Side chain replacements in a minibinder against a Mucorales lectin domain

A tryptophan presents its broad aromatic ring from a strand of the target, a ricin B lectin domain-containing protein from Mucorales. Around it lie loops with both charged and nonpolar side chains, and the site extends to the target's C-terminal tail. The binder is a helical minibinder of 67 residues. All structures and outcomes here come from computational prediction rather than measurement.

Target sequence: MSNFPSGWFYIQSKCSHQMVLDVALDSIKSTAKIVVWPKKESDNDNQLWMYDHGYLINKNSGLVLDIQGGVLENDKQVIQYKRKMIEDAQNQRWYYREDGFIYPQVNPNLVLDIRGNWTKPGTVVLLYNRKYSDNENQLWDLVPYNDHNGSGSSHNGETPGSEDGDYSFSTASYAL

Starting binder: DDEDAVFNLVTPKELDYLIVLMKEAAEEGEPMSEQEFSDLGFNDAHKRAHDVLFRRNYPLYLAAKAR

This is the structural model for those sequences.
């Protein structure tokens, strides 16, 4: 029933096509929070995931997607954490439905959710009760990533809508 | 001074995150709150750096937007 792609992929919000699951602050630490963040074109390992035996493994840290506290309840924070043995890993093992929900294998009625249905960078991702309508903040596309083959790169299909382009904060002020 | 010193307390990759958050705050017209930063697991240095970035860049954002 799992429909995860092989290899590395982004977990992209259907609510905002520019936003993907991201380990906040590029952290490699256990308990780092999972947020939605603009898709990065390079230095993007903290936004890439691989599916293995039910786990979603972050490329940057080697840690797995985890429901904080181990109890599968509404409003629980989603984090990265060290991989647990399968018999103890109910809060770290996931399925993806063809209609776009990502959910714990043991409870299909709790799903990954963007808190507050917000599309802003840094909005936290929670475990939340599955909604049957007005639910775009609970739906995800799994977008394969190929960092070696330019013809298969997501950069080939990019649109200019995600960049403001006309001004640059990065060149003048923060380097002071 | 203390403003510039705060950028020594964050990594270059953390700074990249702070730059994106400053751009979002500019669109909102005010800096992100201490609570919003705490909720993301950011520390005081991140919040202070954000405030400096916002203060320095918001006039530039407004000028660019008016063009």
């Amino acid at each position: 029933m799992s429909n995860f792609p092989s290899g590395w992929f982004y977990i992209q919000s259907k609510c905002s096509h520019q936003m993907v699951l991201d380990v906040a602050l590029d952290s490699i630490k256990s308990t780092a929070k999972i947020v939605v963040w603009p898709k990065k074109e390079s230095d993007n390992d903290n936004q890439l995931w691989m599916y293995d035996h039910g786990y979603l493994i972050n490329k940057n840290s080697g840690l797995v997607l985890d429901i904080q506290g181990g109890v599968l309840e509404n409003d629980k924070q989603v984090i990265q954490y060290k991989r647990k043995m399968i018999e103890d890993a109910q809060n770290q093992r996931w399925y993806y439905r063809e209609d776009g929900f990502i959910y714990p294998q043991v409870n299909p009625n709790l799903v990954l959710d963007i808190r507050g249905n917000w599309t802003k960078p840094g909005t936290v991702v929670l475990l939340y009760n599955r909604k049957y309508s007005d639910n775009e903040n609970q739906l995800w596309d799994l977008v394969p990533y190929n960092d070696h083959n330019g013809s298969g790169s997501s950069h080939n299909g990019e649109t200019p809508g995600s960049e403001d382009g006309d001004y640059s904060f990065s060149t003048a002020s923060y380097a002071l | 001074d203390d403003e510039d010193a705060v950028f020594n307390l964050v990594t270059p990759k953390e700074l990249d995150y702070l730059i994106v958050l400053m751009k979002e705050a500019a669109e909102e017209g005010e800096p992100m709150s201490e609570q919003e930063f705490s909720d993301l697991g950011f520390n005081d240095a991140h919040k202070r750096a954000h405030d400096v970035l916002f203060r320095r860049n918001y006039p530039l954002y407004l000028a660019a937007k008016a063009r």

Each step alters the best design so far, called the reference, which at first is the starting binder.

Problem 1. The replacements M22->R and K23->Q lie in binder helix 2, where neither original residue keeps a steady hold on the target. Is the pair predicted to be harmful or helpful to the complex?

Solution. Neither; it is roughly neutral, and the reference stays. The pose shifts, but the new side chains also find no lasting partner, which may be why little changes.

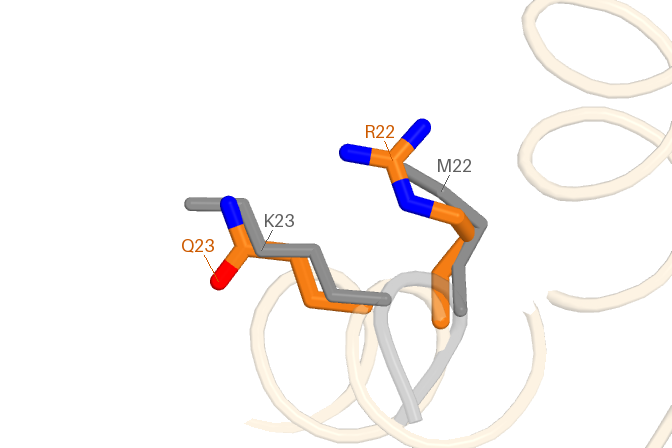
M22->R and K23->Q, with the old binder laid onto the new pose; old side chains are gray, new ones orange and target residues blue, though none is near enough to appear here. These views use one predicted model apiece and draw its polar contacts as dashes; the discussion ignores those that don't recur across predictions.

Problem 2. A26->L changes a helix 2 residue with no steady target contact, and R56->W changes a helix 4 residue resting on target L176. Is this variant predicted to lose affinity?

Solution. No, predicted affinity is preserved, and the reference is kept. L26 makes no steady contact, while W56 lies against target Y174. One contact with the tail seems to be traded for another.

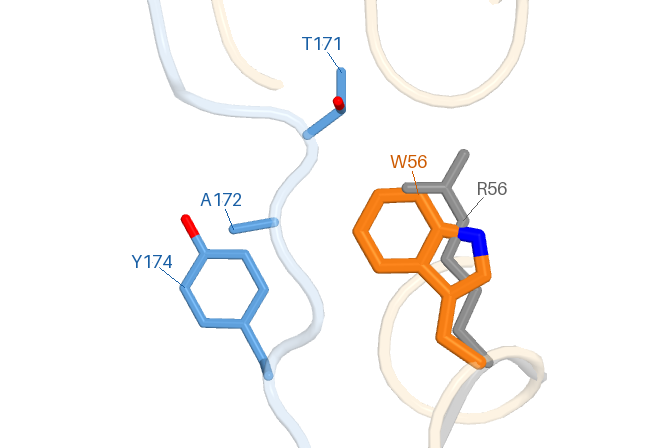
R56->W near target T171, A172 and Y174, with the old binder laid onto the new pose.

Problem 3. Binder E24, in helix 2, touches target P121, while S38, in helix 3, has no regular partner. Following E24->R and S38->A, how does the binder compare with the reference?

Solution. It is predicted to bind better and becomes the reference. R24 lies along target K120 and P121 and hydrogen-bonds to the P121 backbone. These contacts may outweigh the cost of a positive charge beside K120, although the effect cannot be separated from that of A38, which has no steady contact.

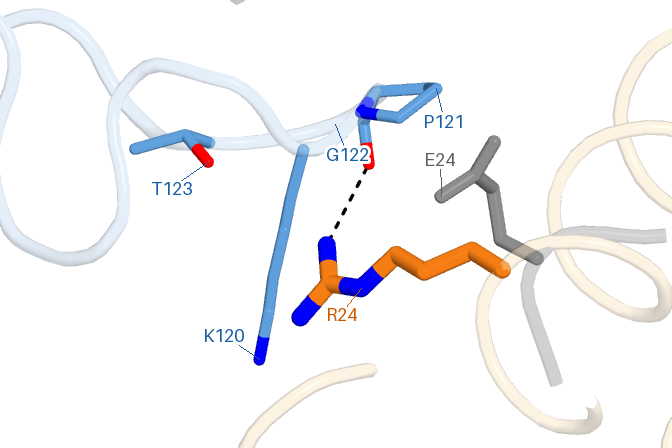
E24->R beside target K120, P121, G122 and T123.

Problem 4. D51->Y and A64->I alter helix 4 at positions that do not consistently reach the target. Rate the pair: helps, hurts, or neutral?

Solution. It helps predicted binding greatly, and both replacements are carried forward. Neither new side chain makes a steady contact, so direct interactions do not explain the gain. The pose shifts, bringing binder D39 to target Q77 and V124, and binder H46 to target L25. The benefit may come from this reseating, and neither replacement can be credited alone.

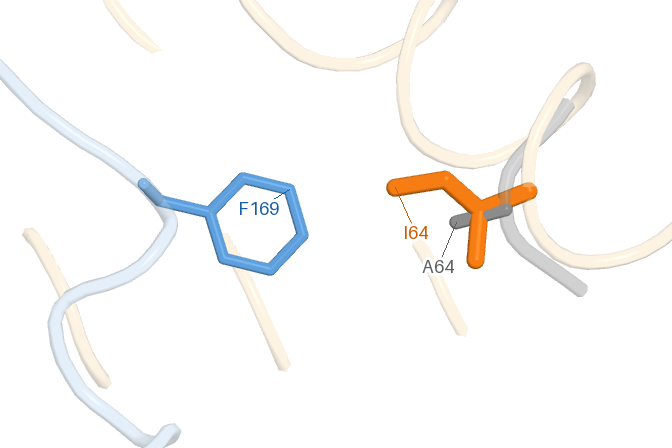
A64->I with target F169.

Problem 5. Binder H46, in helix 4, now leans on target L25. Does H46->I hurt binding?

Solution. Yes, it hurts predicted binding severely, so histidine stays. I46 loses the L25 contact and the pose moves, costing binder Y17 its hydrogen bonds to target D22 and K40. Although isoleucine is usually a good partner for leucine, its branched shape may fit here less well than a flat ring.

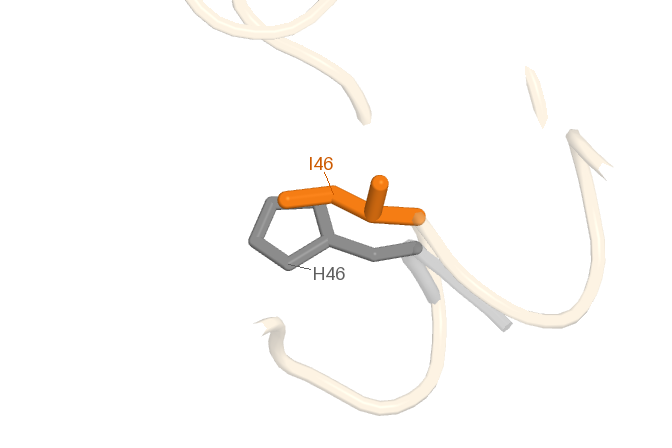
H46->I, with the old binder laid onto the new pose and no target residue close enough to draw.

Problem 6. Binder R24 touches target K120 and P121 and hydrogen-bonds to the P121 backbone. If we introduce R24->V, should we expect the binder to improve?

Solution. Yes, improvement is expected, and this variant becomes the reference. V24 gives up the hydrogen bond but still sits against both residues. In the shifted pose, binder E28 reaches target K120 and binder D39 forms a salt bridge with target R115. Removing the repulsion from K120 probably helps. Since the earlier glutamate showed no advantage, compact nonpolar packing seems to suit this spot better than either charge.

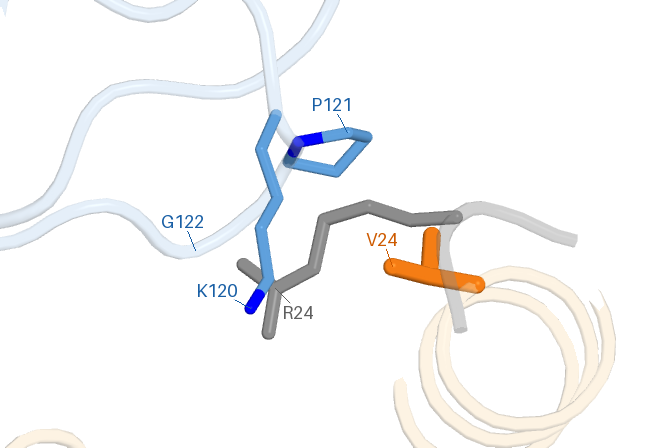
R24->V beside target K120, P121 and G122.

Problem 7. F42, in a binder loop, rests against target L25. Is F42->E harmful or helpful to the complex?

Solution. It is predicted to be very harmful and is dropped. The variant cannot be placed reliably on the target, so its contacts are unknown. A charged carboxylate is probably a poor substitute for an aromatic ring covering a leucine.

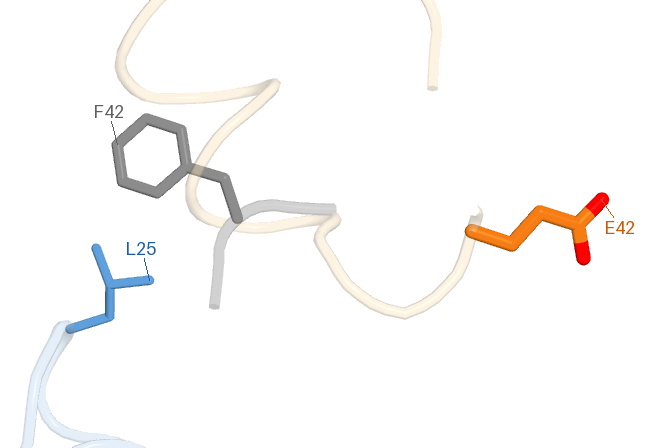
F42->E near target L25, with the variant laid onto the reference pose.

Problem 8. E14->D and Y17->Q both lie in helix 2. E14 only grazes target L25, whereas Y17 hydrogen-bonds to target D22, K40 and N46 and nestles among D22, L25, D26 and W37. Does this variant lose affinity?

Solution. Yes, predicted affinity falls sharply, and the reference stands. No dependable pose emerges. Losing tyrosine is the likelier cause, since glutamine has neither its reach nor its ring, but this step does not isolate it.

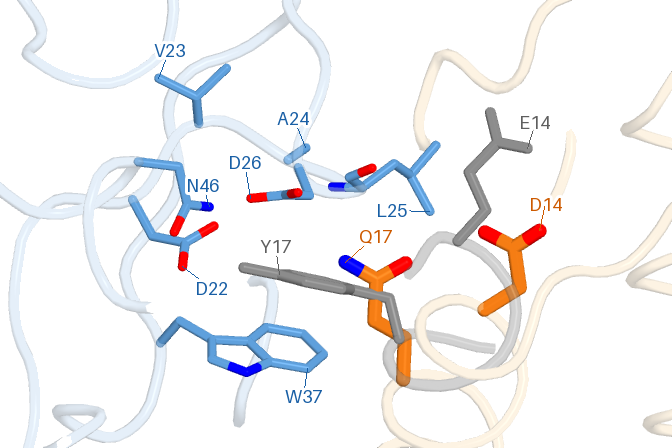
E14->D and Y17->Q laid onto the reference pose, near target D22, L25, D26, W37 and N46.

Problem 9. Binder A38, in helix 3, brushes target K33. Binder N57, in helix 4, contacts target Y174 and A175 and hydrogen-bonds to the A175 backbone. Following A38->D and N57->M, how does the binder compare with the reference?

Solution. It is predicted to bind far worse, and neither replacement is kept. Its placement on the target is uncertain. Methionine cannot reproduce the hydrogen bonding of an amide, which may release the tail, though the new charge at position 38 could also contribute.

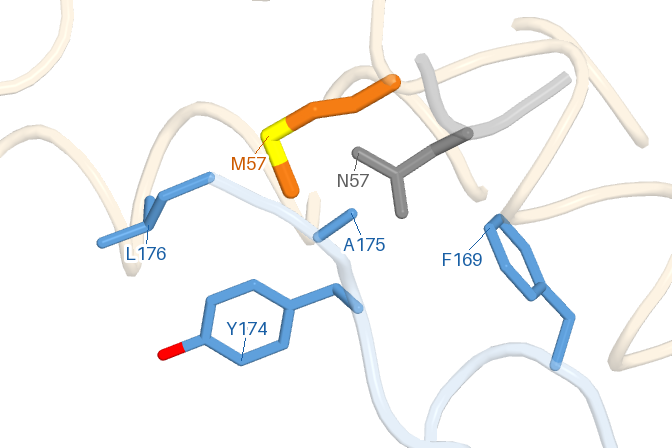
N57->M laid onto the reference pose, near target F169, Y174, A175 and L176.

Problem 10. In the current reference, K23 of helix 2 lies against target F169. Rate K23->L: helps, hurts, or neutral?

Solution. It hurts in the prediction, so lysine remains. L23 leaves F169 and only skims target Y174, and binder Y61 loses its own contact with F169. The long, flexible lysine chain may reach the ring in a way that leucine cannot.

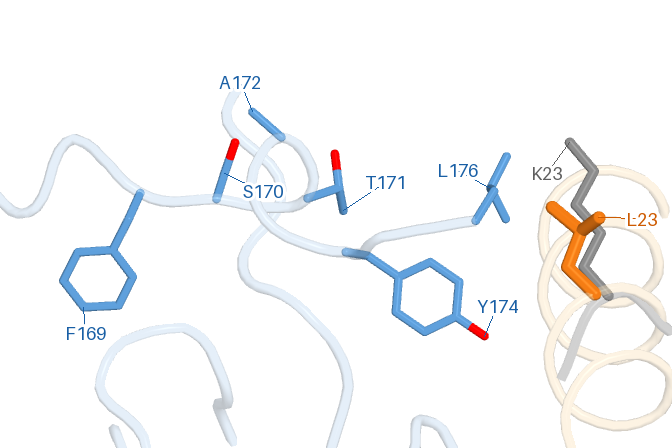
K23->L with the target tail, including F169, Y174 and L176.

Problem 11. Y17->F changes the helix 2 residue that sits against target W37 and hydrogen-bonds to D22, K40 and N46. A38->L changes the helix 3 residue just within reach of target K33. Does the pair hurt binding?

Solution. Yes, modelled binding suffers greatly, and the reference is unchanged. There is no trustworthy pose to inspect. Phenylalanine keeps the ring but lacks the hydroxyl, which suggests that the tyrosine's hydrogen bonds matter. Added bulk at position 38 remains another possible cause.

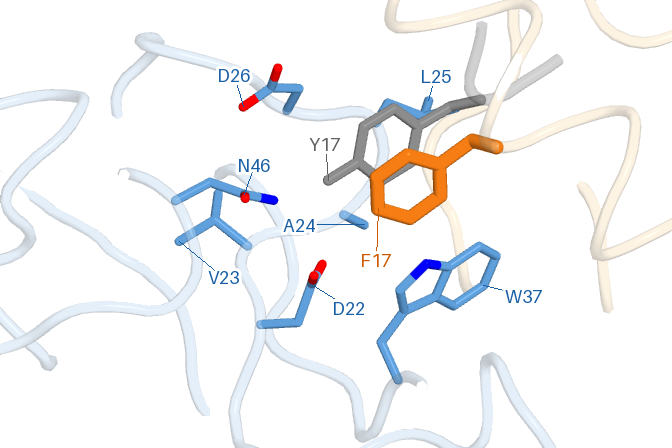
Y17->F among target D22, L25, D26, W37 and N46.

Problem 12. Binder A26, in helix 2, now touches target F169. If we introduce A26->V, should we expect the binder to improve?

Solution. No, expect no meaningful change; the reference keeps alanine. V26 meets the same ring, and its extra carbons apparently add little useful packing.

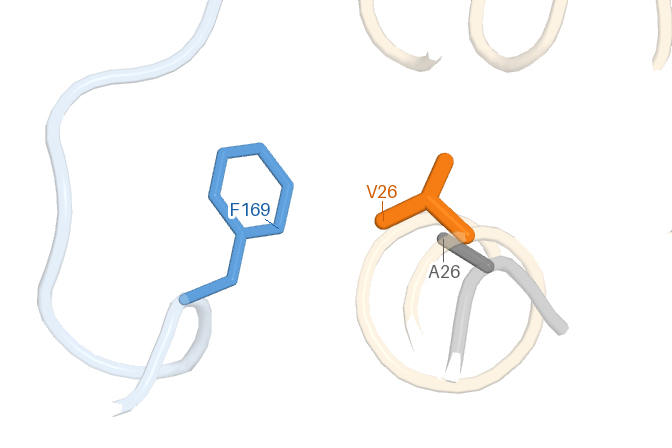
A26->V beside target F169.

Problem 13. In helix 2, I19 rests on target Y174 and K23 on target F169. Is I19->W together with K23->L harmful or helpful to the complex?

Solution. The pair is predicted to be very harmful and is set aside. The complex has no reliable arrangement. K23->L alone causes a smaller decline, so tryptophan probably adds damage, perhaps by crowding the tail.

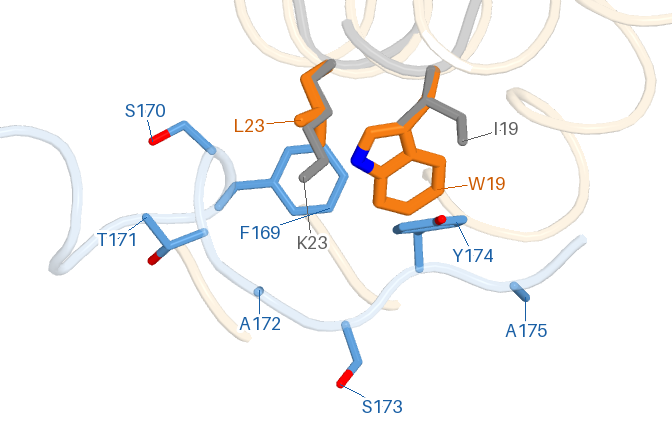
I19->W and K23->L laid onto the reference pose, beside target F169 through A175.

Problem 14. V24->Y changes the helix 2 contact with target K120 and P121. N57->V changes the helix 4 residue that holds target Y174 and the A175 backbone. Does this variant lose affinity?

Solution. Yes, much of its predicted affinity is lost, and the reference stays. Y24 keeps the packing and adds a hydrogen bond to target N117, but V57 lets go of the tail. As the pose shifts, binder Y17 parts from target D22 and binder I19 from target Y174. Both steps that replace N57 fare badly, which points to its amide, though neither tests it alone and the bulk of Y24 may also matter.

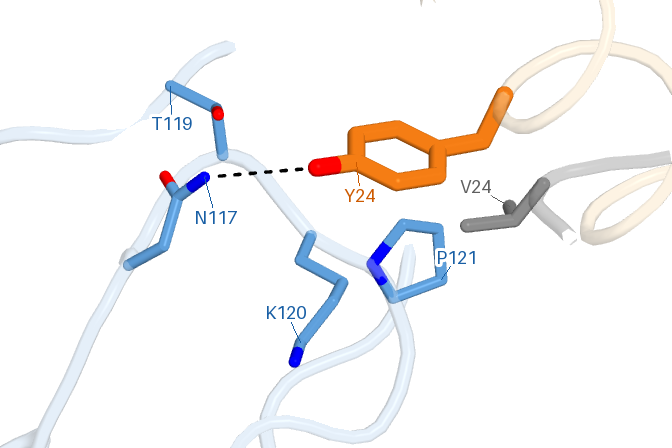
V24->Y with target N117, T119, K120 and P121.

Problem 15. Binder K23, in helix 2, contacts target F169, while R56, in helix 4, lies against target L176 and hydrogen-bonds to its backbone. Following K23->H and R56->L, how does the binder compare with the reference?

Solution. It is predicted to bind worse and is not adopted. Neither new residue keeps a steady contact, and in the shifted pose binder I19 and Y61 lose target Y174 and F169, respectively. A looser hold on the tail is the likely reason, with each replacement's share unknown.

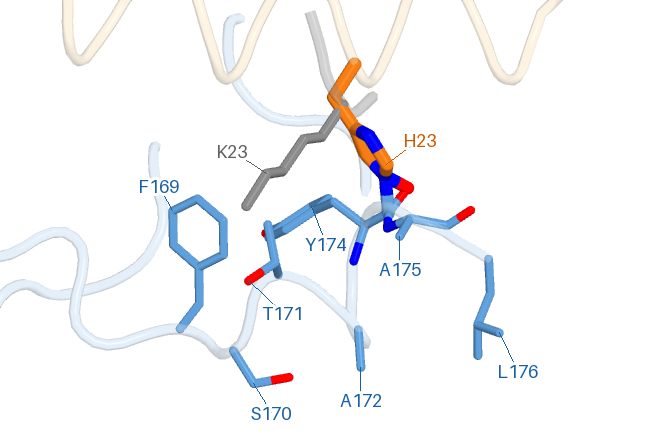
K23->H near target F169, Y174, A175 and L176.

The best design overall is the variant from step 6, which is predicted to bind far better than the start and has a confidently modelled interface. It differs from the start by E24->V, S38->A, D51->Y and A64->I.

Final binder: DDEDAVFNLVTPKELDYLIVLMKVAAEEGEPMSEQEFADLGFNDAHKRAHYVLFRRNYPLYLAIKAR

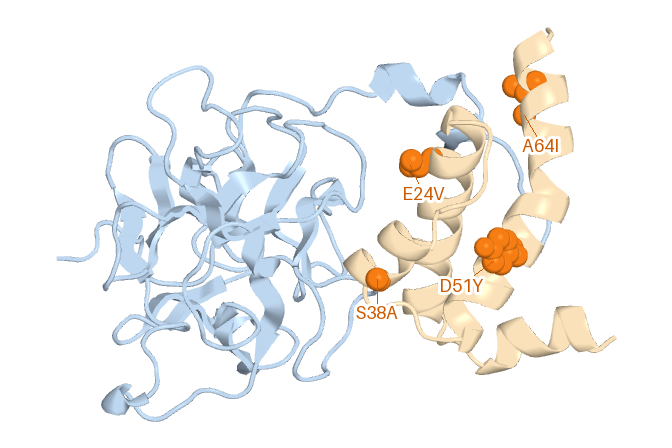
The whole final complex, with the target pale blue, the binder pale orange and the side chains that differ from the start as orange spheres.

Against this target, the predictions favor a tyrosine at binder position 17, with its ring against target L25 and W37 and its hydroxyl available to the polar cluster of D22, K40 and N46. Nonpolar binder V20 and L21 also cover W37, and the rings of binder F42 and H46 suit target L25. Beside target K120 and P121, a compact nonpolar residue at position 24 fares best, while acidic binder E28, E36 and D39 form salt bridges to target K120 or R115. Binder Y51 and I64 are favored as a pair, apparently for an indirect effect.

Along the target's tail, the predictions favor a long lysine at binder position 23 and, less certainly, a moderately sized I19 and the backbone hydrogen bonds made by R56 and N57. Position 26 accepts alanine or valine. The changes to avoid are an acid at 42, isoleucine at 46, leucine at 23, and probably great bulk at 19 or any loss of hydrogen bonding at 17 and 57.